# Nanobody edits against a bacterial cytoplasmic protein

The target, a bacterial cytoplasmic protein or one domain of it: MQPVIPDKNEFISLTTMKMPFGKYKGLRLVDLPEPYLVWFSRKGFPEGKLGRLLRTVYEIKLNGLEYLFKQK

The starting nanobody, numbered sequentially along the chain: QVQLVESGGGLVQAGGSLRLSCAASGFTVRKYIMYWYRQAPGKEREWVAAILGRSAITEYADSVKGRFTISRDNAKNTVYLQMNSLKPEDTAVYYCYVILDDDYWGQGTQVTVSA

Computed backbone of the complex, before any changes:
Amino acid sequence: MQPVIPDKNEFISLTTMKMPFGKYKGLRLVDLPEPYLVWFSRKGFPEGKLGRLLRTVYEIKLNGLEYLFKQK
Amino acid sequence: QVQLVESGGGLVQAGGSLRLSCAASGFTVRKYIMYWYRQAPGKEREWVAAILGRSAITEYADSVKGRFTISRDNAKNTVYLQMNSLKPEDTAVYYCYVILDDDYWGQGTQVTVSA
Repeated sequence: MQPVIPDKNEFISLTTMKMPFGKYKGLRLVDLPEPYLVWFSRKGFPEGKLGRLLRTVYEIKLNGLEYLFKQK
Repeated sequence: QVQLVESGGGLVQAGGSLRLSCAASGFTVRKYIMYWYRQAPGKEREWVAAILGRSAITEYADSVKGRFTISRDNAKNTVYLQMNSLKPEDTAVYYCYVILDDDYWGQGTQVTVSA
């Protein structure tokens, strides 16, 4: 199992949780722009659920795996 | 056990200042994004300010930018909100908030700004 592929509960959170603050407040985490996620990777992802989910979205986008979020 | 306790609210005249404190226990504030939210009567809870984990970068809602400053004291495990140039529109219950594995809210502190 590759570390960038989320489990079922994490996948649900990635597609339902919305950014709680800042310029992109209210956007689903999977819809955050890649440059914004790159910025987090350079500054350090925060601890906790939000930071883990942001890192996962970043890694999925980095590896070209966004098709995982286009499920029916 | 995670606990957030806000203090420092009160009644102040428009143009005045207040400093809110959020004493945290059960986790280290330096590691997480810490937030201030507020809720005015009849309105939804809205984000006010955030301080980003280890980087300590700060972000603000447009309505408070330039007037409010979020900060923290890592040794005291405490987050602050310095509120200057207060307006009646800033009247609300102010909440400290953090996302660990679950969401945690403080009990809130009332800020009332009179004309």

All structures and binding outcomes were computed, not measured.

## Y32G and I99L

According to the prediction, Y to G at position 32 (CDR1) with I to L at position 99 (CDR3) made the binder far worse at holding the target. Y32 had rested against target E47 and G48, and I99 against target M17 and L50. The edited binder could not be placed reliably, and neither edit could be blamed alone.

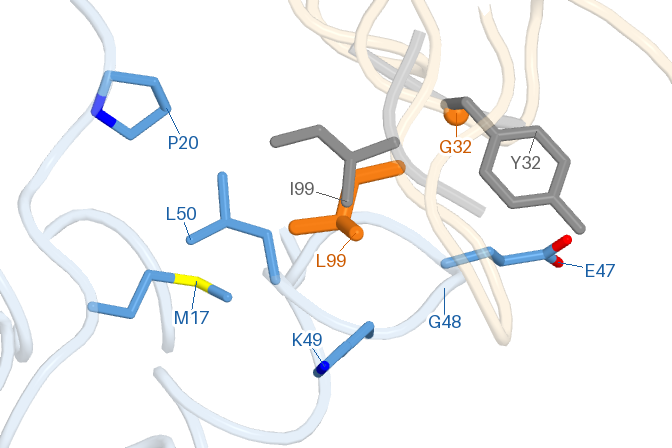
Y32G and I99L near target M17, E47, G48 and L50, with old side chains gray, new ones orange and target residues blue. In every panel, a dashed line is a polar contact in that particular model; the text goes by what most predictions agree on, which may be fewer bonds.

## Y35V and I57M

Carrying Y to V at position 35 (CDR1) and I to M at position 57 (CDR2), the binder formed a stronger predicted interaction. V35 kept target F21 but gave up P20, while flexible M57 added target F40 to W39 and K43. Binder I33 reached target L50, S55 met target K43, and E59 traded target F21 for a hydrogen bond to Y36. Both edits were kept, their contributions unresolved.

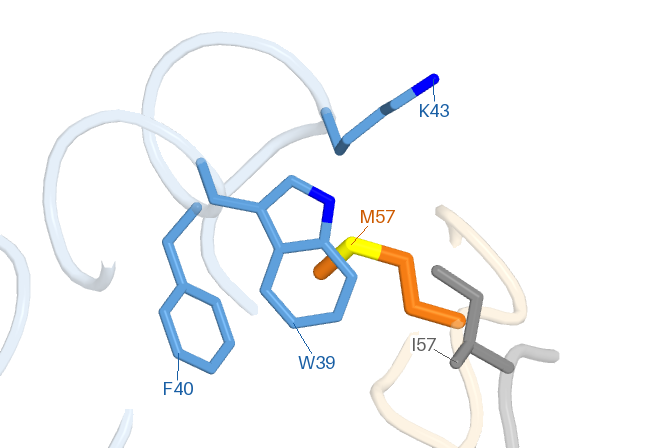
I57M beside target W39, F40 and K43.

## Y97F

Predicted binding after Y to F at position 97 (CDR3) was on par with the best design so far. Y97 had only grazed target P20, and F97 made no lasting contact, so the hydroxyl seemed dispensable. Y97 stayed.

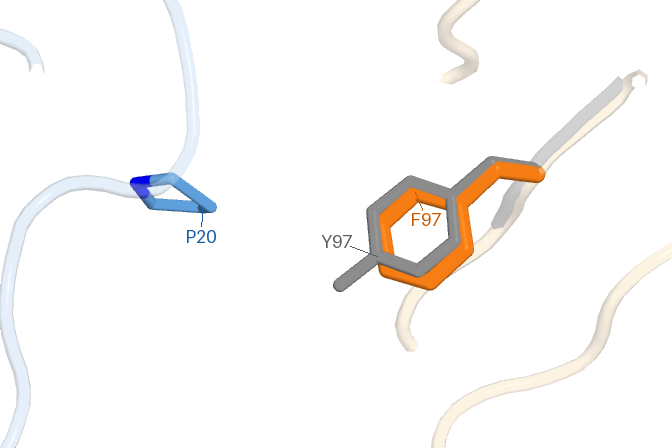
Y97F near target P20.

## Y97L

Under Y to L at position 97, predicted affinity moved upward, and the edit was kept. Like phenylalanine, leucine had no consistent contact with the target, so the contacts did not explain the gain.

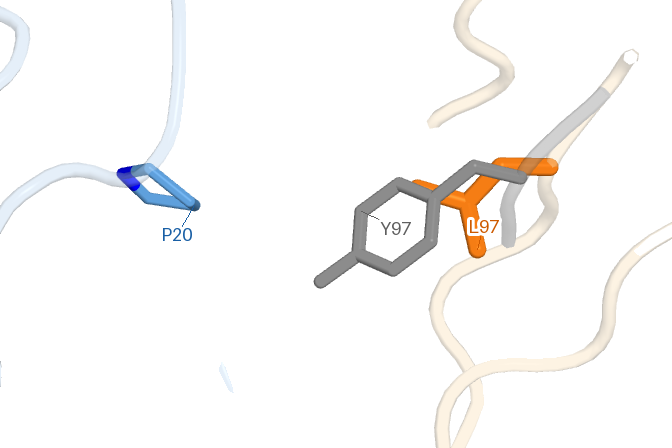
Y97L near target P20.

## K31R

In the model, K to R at position 31 (CDR1) left the binder no better or worse at holding the target. Arginine preserved the packing and backbone hydrogen bond with target E47 and added a salt bridge to it. Desolvating the charges may have offset their attraction. K31 stayed.

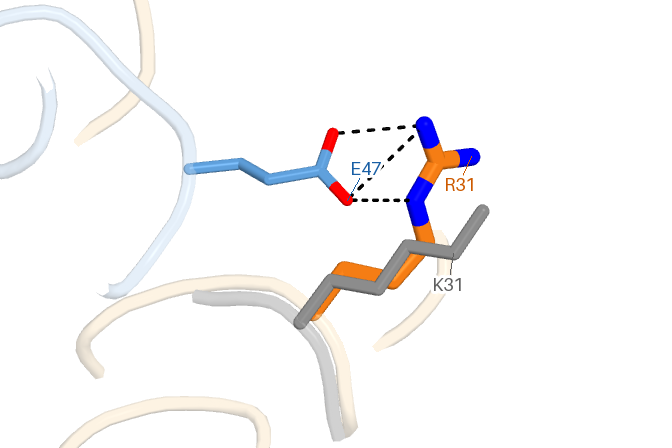
K31R beside target E47.

## V35S and R54E

With V to S at position 35 and R to E at position 54 (CDR2), the predicted interaction was far weaker than that of the best design so far. Polar S35 lost target F21, and the charge reversal removed the salt bridge to target E47, although binder L52 gained target W39. Either loss could have mattered, and both edits were dropped.

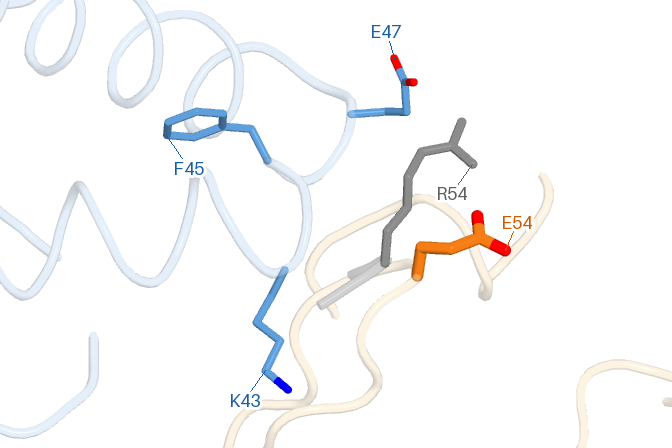
R54E near target K43, F45 and E47.

## I33D and L52Y

Computed binding after I to D at position 33 (CDR1) and L to Y at position 52 (CDR2) was much worse. I33 had touched target F21, P46 and L50, whereas D33 kept only P46. Y52 added target W39 to F21 and F40, and binder I99 reached F21. A charge on this nonpolar patch was a plausible cause, though this trial could not separate the edits. The pair was dropped.

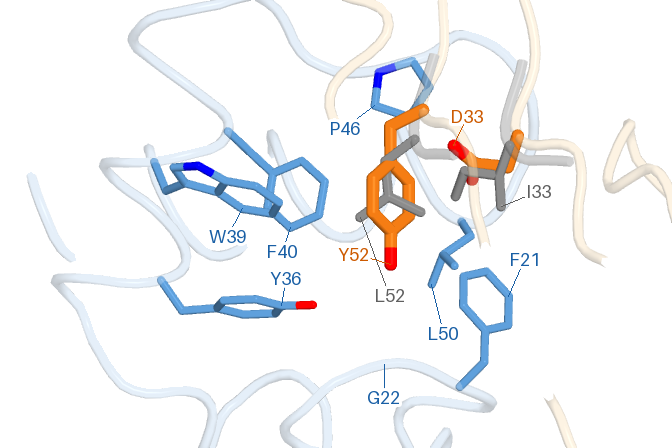
I33D and L52Y among target F21, W39, F40, P46 and L50.

## G53A

Under G to A at position 53 (CDR2), predicted affinity fell sharply. Glycine had just brushed target P46; alanine packed against it, but binder E59 lost its hydrogen bond to the backbone of target K23. The methyl group may have shifted the loop or disfavored a shape that needs glycine. G53 stayed.

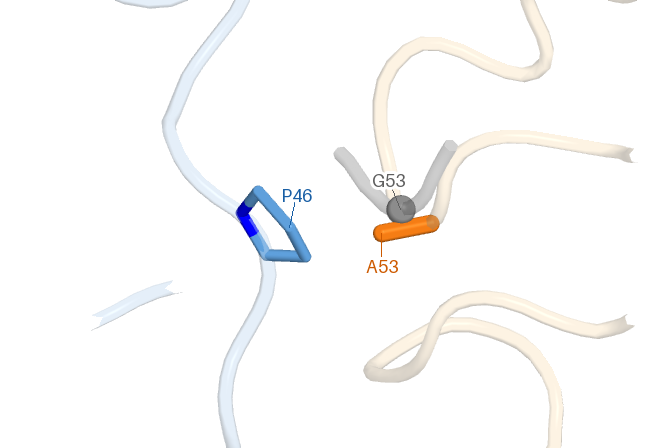
G53A beside target P46.

## L52Y

According to the prediction, L to Y at position 52 alone made the binder better at holding the target, and it was kept. Tyrosine touched target F21 and F40, as leucine had, and binder I99 gained F21. A ring may have fitted these aromatic neighbors better. This result pointed to D33 as the cause of the earlier pair's loss.

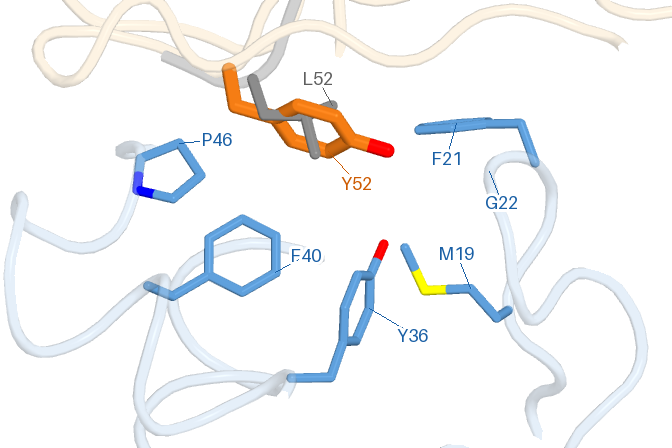
L52Y beside target F21 and F40.

## I33Y

Carrying I to Y at position 33, the binder formed a far weaker modelled interaction. Y33 added target F40 and L54 to F21, P46 and L50, but binder Y52 moved from F21 to P46, and E59 stopped packing against target Y36. The ring probably crowded its neighbors. With the aspartate result, this suggested a need for a medium-sized nonpolar residue, and I33 stayed.

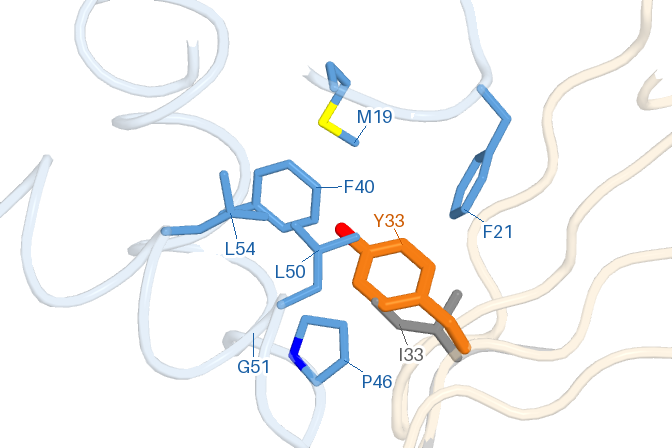
I33Y among target F21, F40, P46, L50 and L54.

## E59Y

Predicted binding after E to Y at position 59 (CDR2) was far worse than that of the best design so far. E59 had lain against target G22 and Y36, hydrogen bonding to Y36 and the K23 backbone. With tyrosine, no dependable binding arrangement emerged, perhaps because the ring could not replace those polar contacts. E59 stayed.

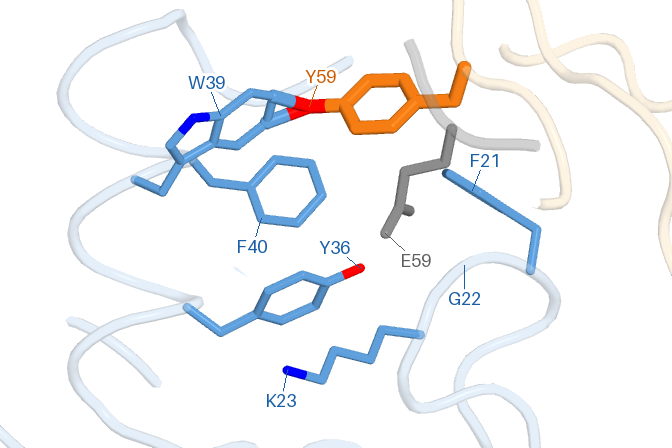
E59Y near target G22, K23 and Y36.

## E59L

Under E to L at position 59, computed affinity dropped steeply, and the edit was discarded. Again the binder's placement was uncertain. Leucine is close to glutamate in size but has no side-chain hydrogen bonding, suggesting that polarity mattered beyond bulk.

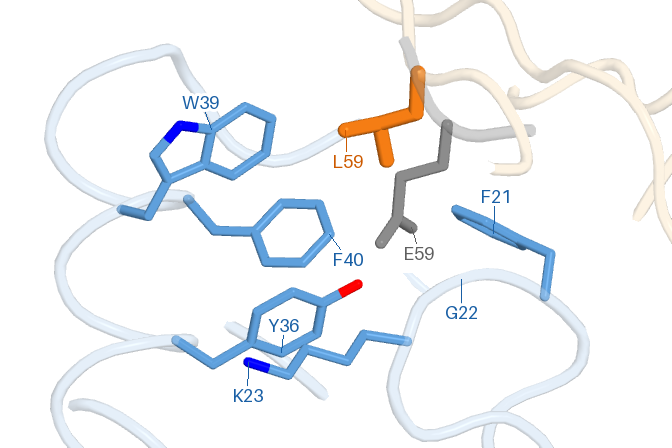
E59L near target G22, K23 and Y36.

## A50I

In the model, A to I at position 50 (CDR2) made no real difference to the binder's hold. Both residues touched target F21. Binder Y52 gained target M19 and a hydrogen bond to Y36, while I99 lost target L50, changes that may have cancelled out. A50 stayed.

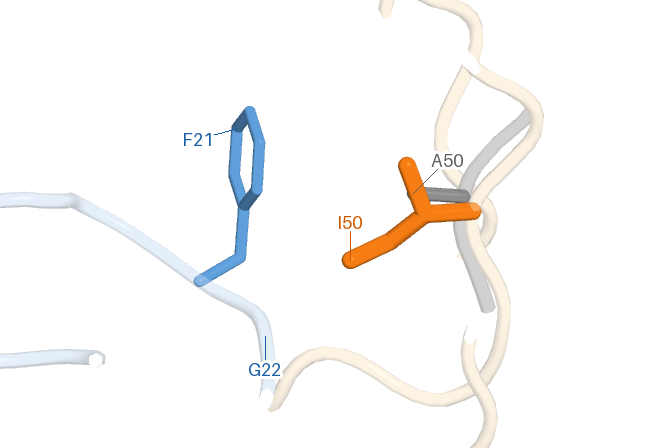
A50I beside target F21 and G22.

## L100P

With L to P at position 100 (CDR3), the predicted interaction was much weaker than that of the best design so far. The backbone hydrogen bond with target K49 survived, so the contacts left the loss unexplained. Proline's rigid ring might have strained the loop. L100 stayed.

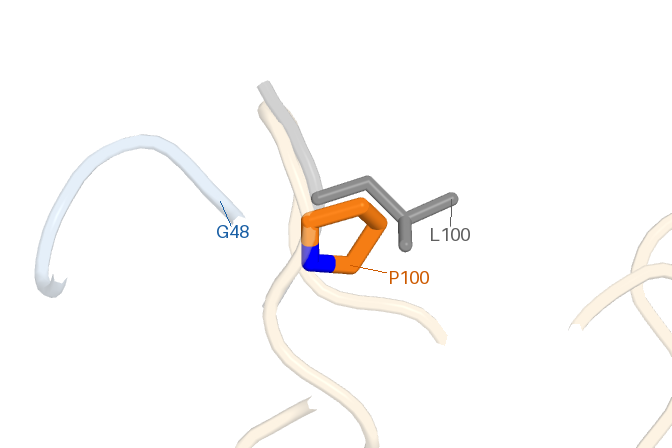
L100P near target G48.

## M57L

Modelled binding after M to L at position 57 was on par with the best design so far. Leucine covered the same target rings, W39 and F40, suggesting that nonpolar contact mattered more than methionine's sulfur. M57 stayed.

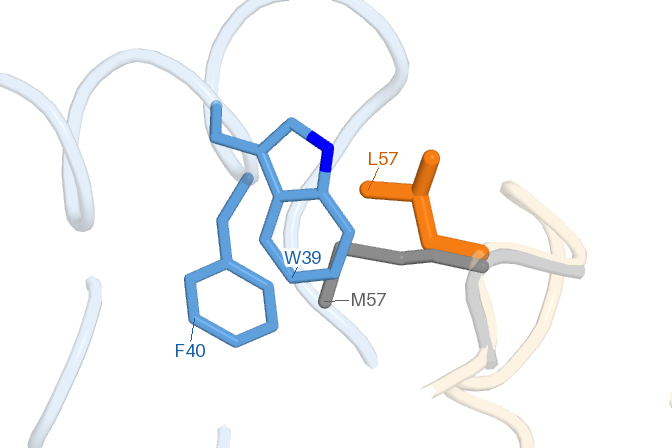
M57L beside target W39 and F40.

## I99F

Under I to F at position 99, predicted affinity moved downward. F99 added target P20 to F21 and L50, and binder framework residue Y37 formed a hydrogen bond to the P20 backbone. These gains did not explain the decline, though the ring may have fitted less comfortably. I99 stayed.

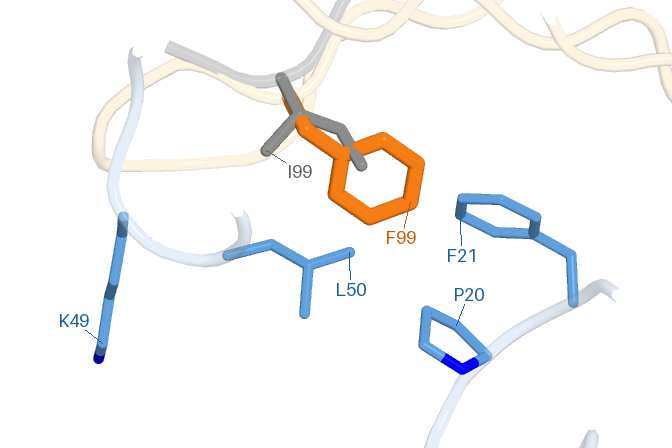
I99F among target P20, F21 and L50.

## E59T

According to the prediction, E to T at position 59 made the binder worse at holding the target, though less severely than tyrosine or leucine. T59 kept target G22 but lost Y36 and the K23 backbone bond, while binder S55 gained target W39 and M57 gained Y36. Threonine is polar, but was probably too short to make glutamate's hydrogen bonds. E59 stayed.

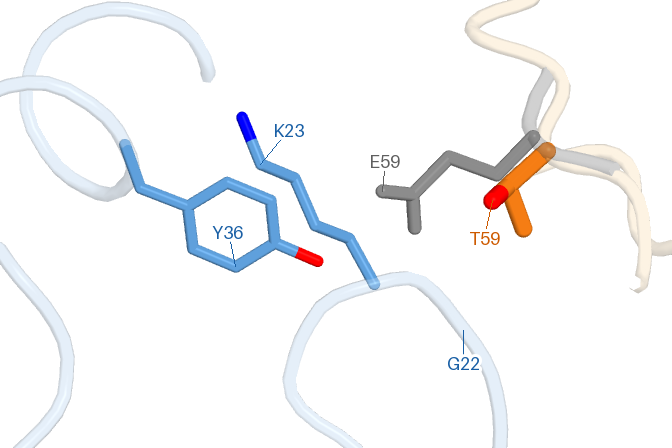
E59T near target G22, K23 and Y36.

## M57W

Carrying M to W at position 57, the binder formed a predicted interaction that roughly matched that of the best design so far. W57 added target Y36 and K43 to W39 and F40, and binder Y52 reached target P46. The site apparently accepted extra bulk without rewarding it. M57 stayed.

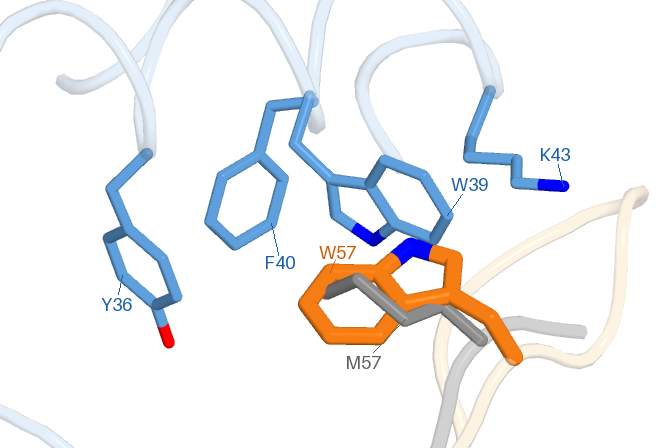
M57W among target Y36, W39, F40 and K43.

## Y52W

Computed binding after Y to W at position 52 was about level with the best design so far. W52 extended beyond target F21 and F40 to M19, L50 and L54, while binder M57 gained target Y36 and E59 packed against K23. Either ring seemed sufficient here, and Y52 stayed.

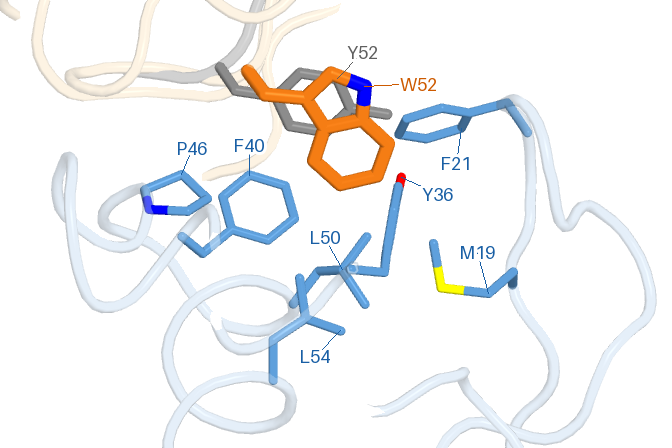
Y52W among target M19, F21, F40, L50 and L54.

## The resulting design

The best design overall carried Y35V, L52Y, I57M and Y97L. It was predicted to bind far better than the start, with a confidently modelled interface.

Its sequence: QVQLVESGGGLVQAGGSLRLSCAASGFTVRKYIMVWYRQAPGKEREWVAAIYGRSAMTEYADSVKGRFTISRDNAKNTVYLQMNSLKPEDTAVYYCLVILDDDYWGQGTQVTVSA

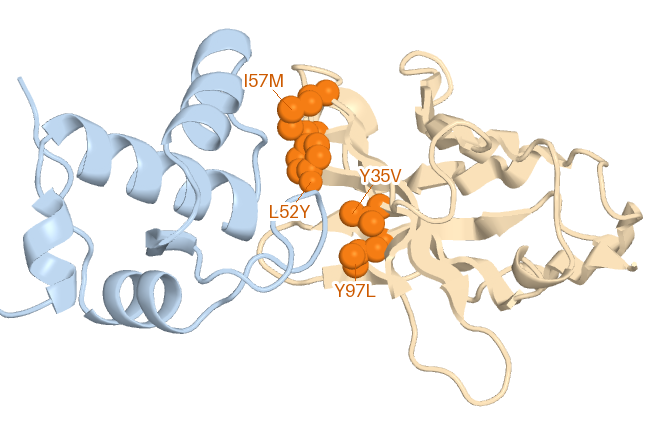
The whole final complex, with the target pale blue, the binder pale orange and side chains that differ from the start as orange spheres.

## What this target wants from a binder

The predictions favored a nonpolar surface around target F21, supplied by binder I33, V35, W47, A50, Y52 and I99. Position 52 did best with an aromatic ring, while isoleucine was preferred at 33 and 99. Against target W39 and F40, position 57 accepted methionine, leucine or tryptophan. Leucine was favored at 97, for reasons the contacts did not show.

Around this core, the predictions favored glutamate at 59 for hydrogen bonds to target Y36 and the K23 backbone. Binder K31 and L100 made backbone bonds to target E47 and K49, and Y32 rested on target E47 and G48. Binder R54 and D101 formed salt bridges with target E47 and R52, respectively, though neither was tested alone.

The predictions argued against aspartate or tyrosine at 33, even alanine in place of G53, replacing E59, phenylalanine at 99 and proline at 100. The pairs Y32G with I99L and V35S with R54E were also disfavored. Extra contacts from a larger side chain often brought no predicted benefit.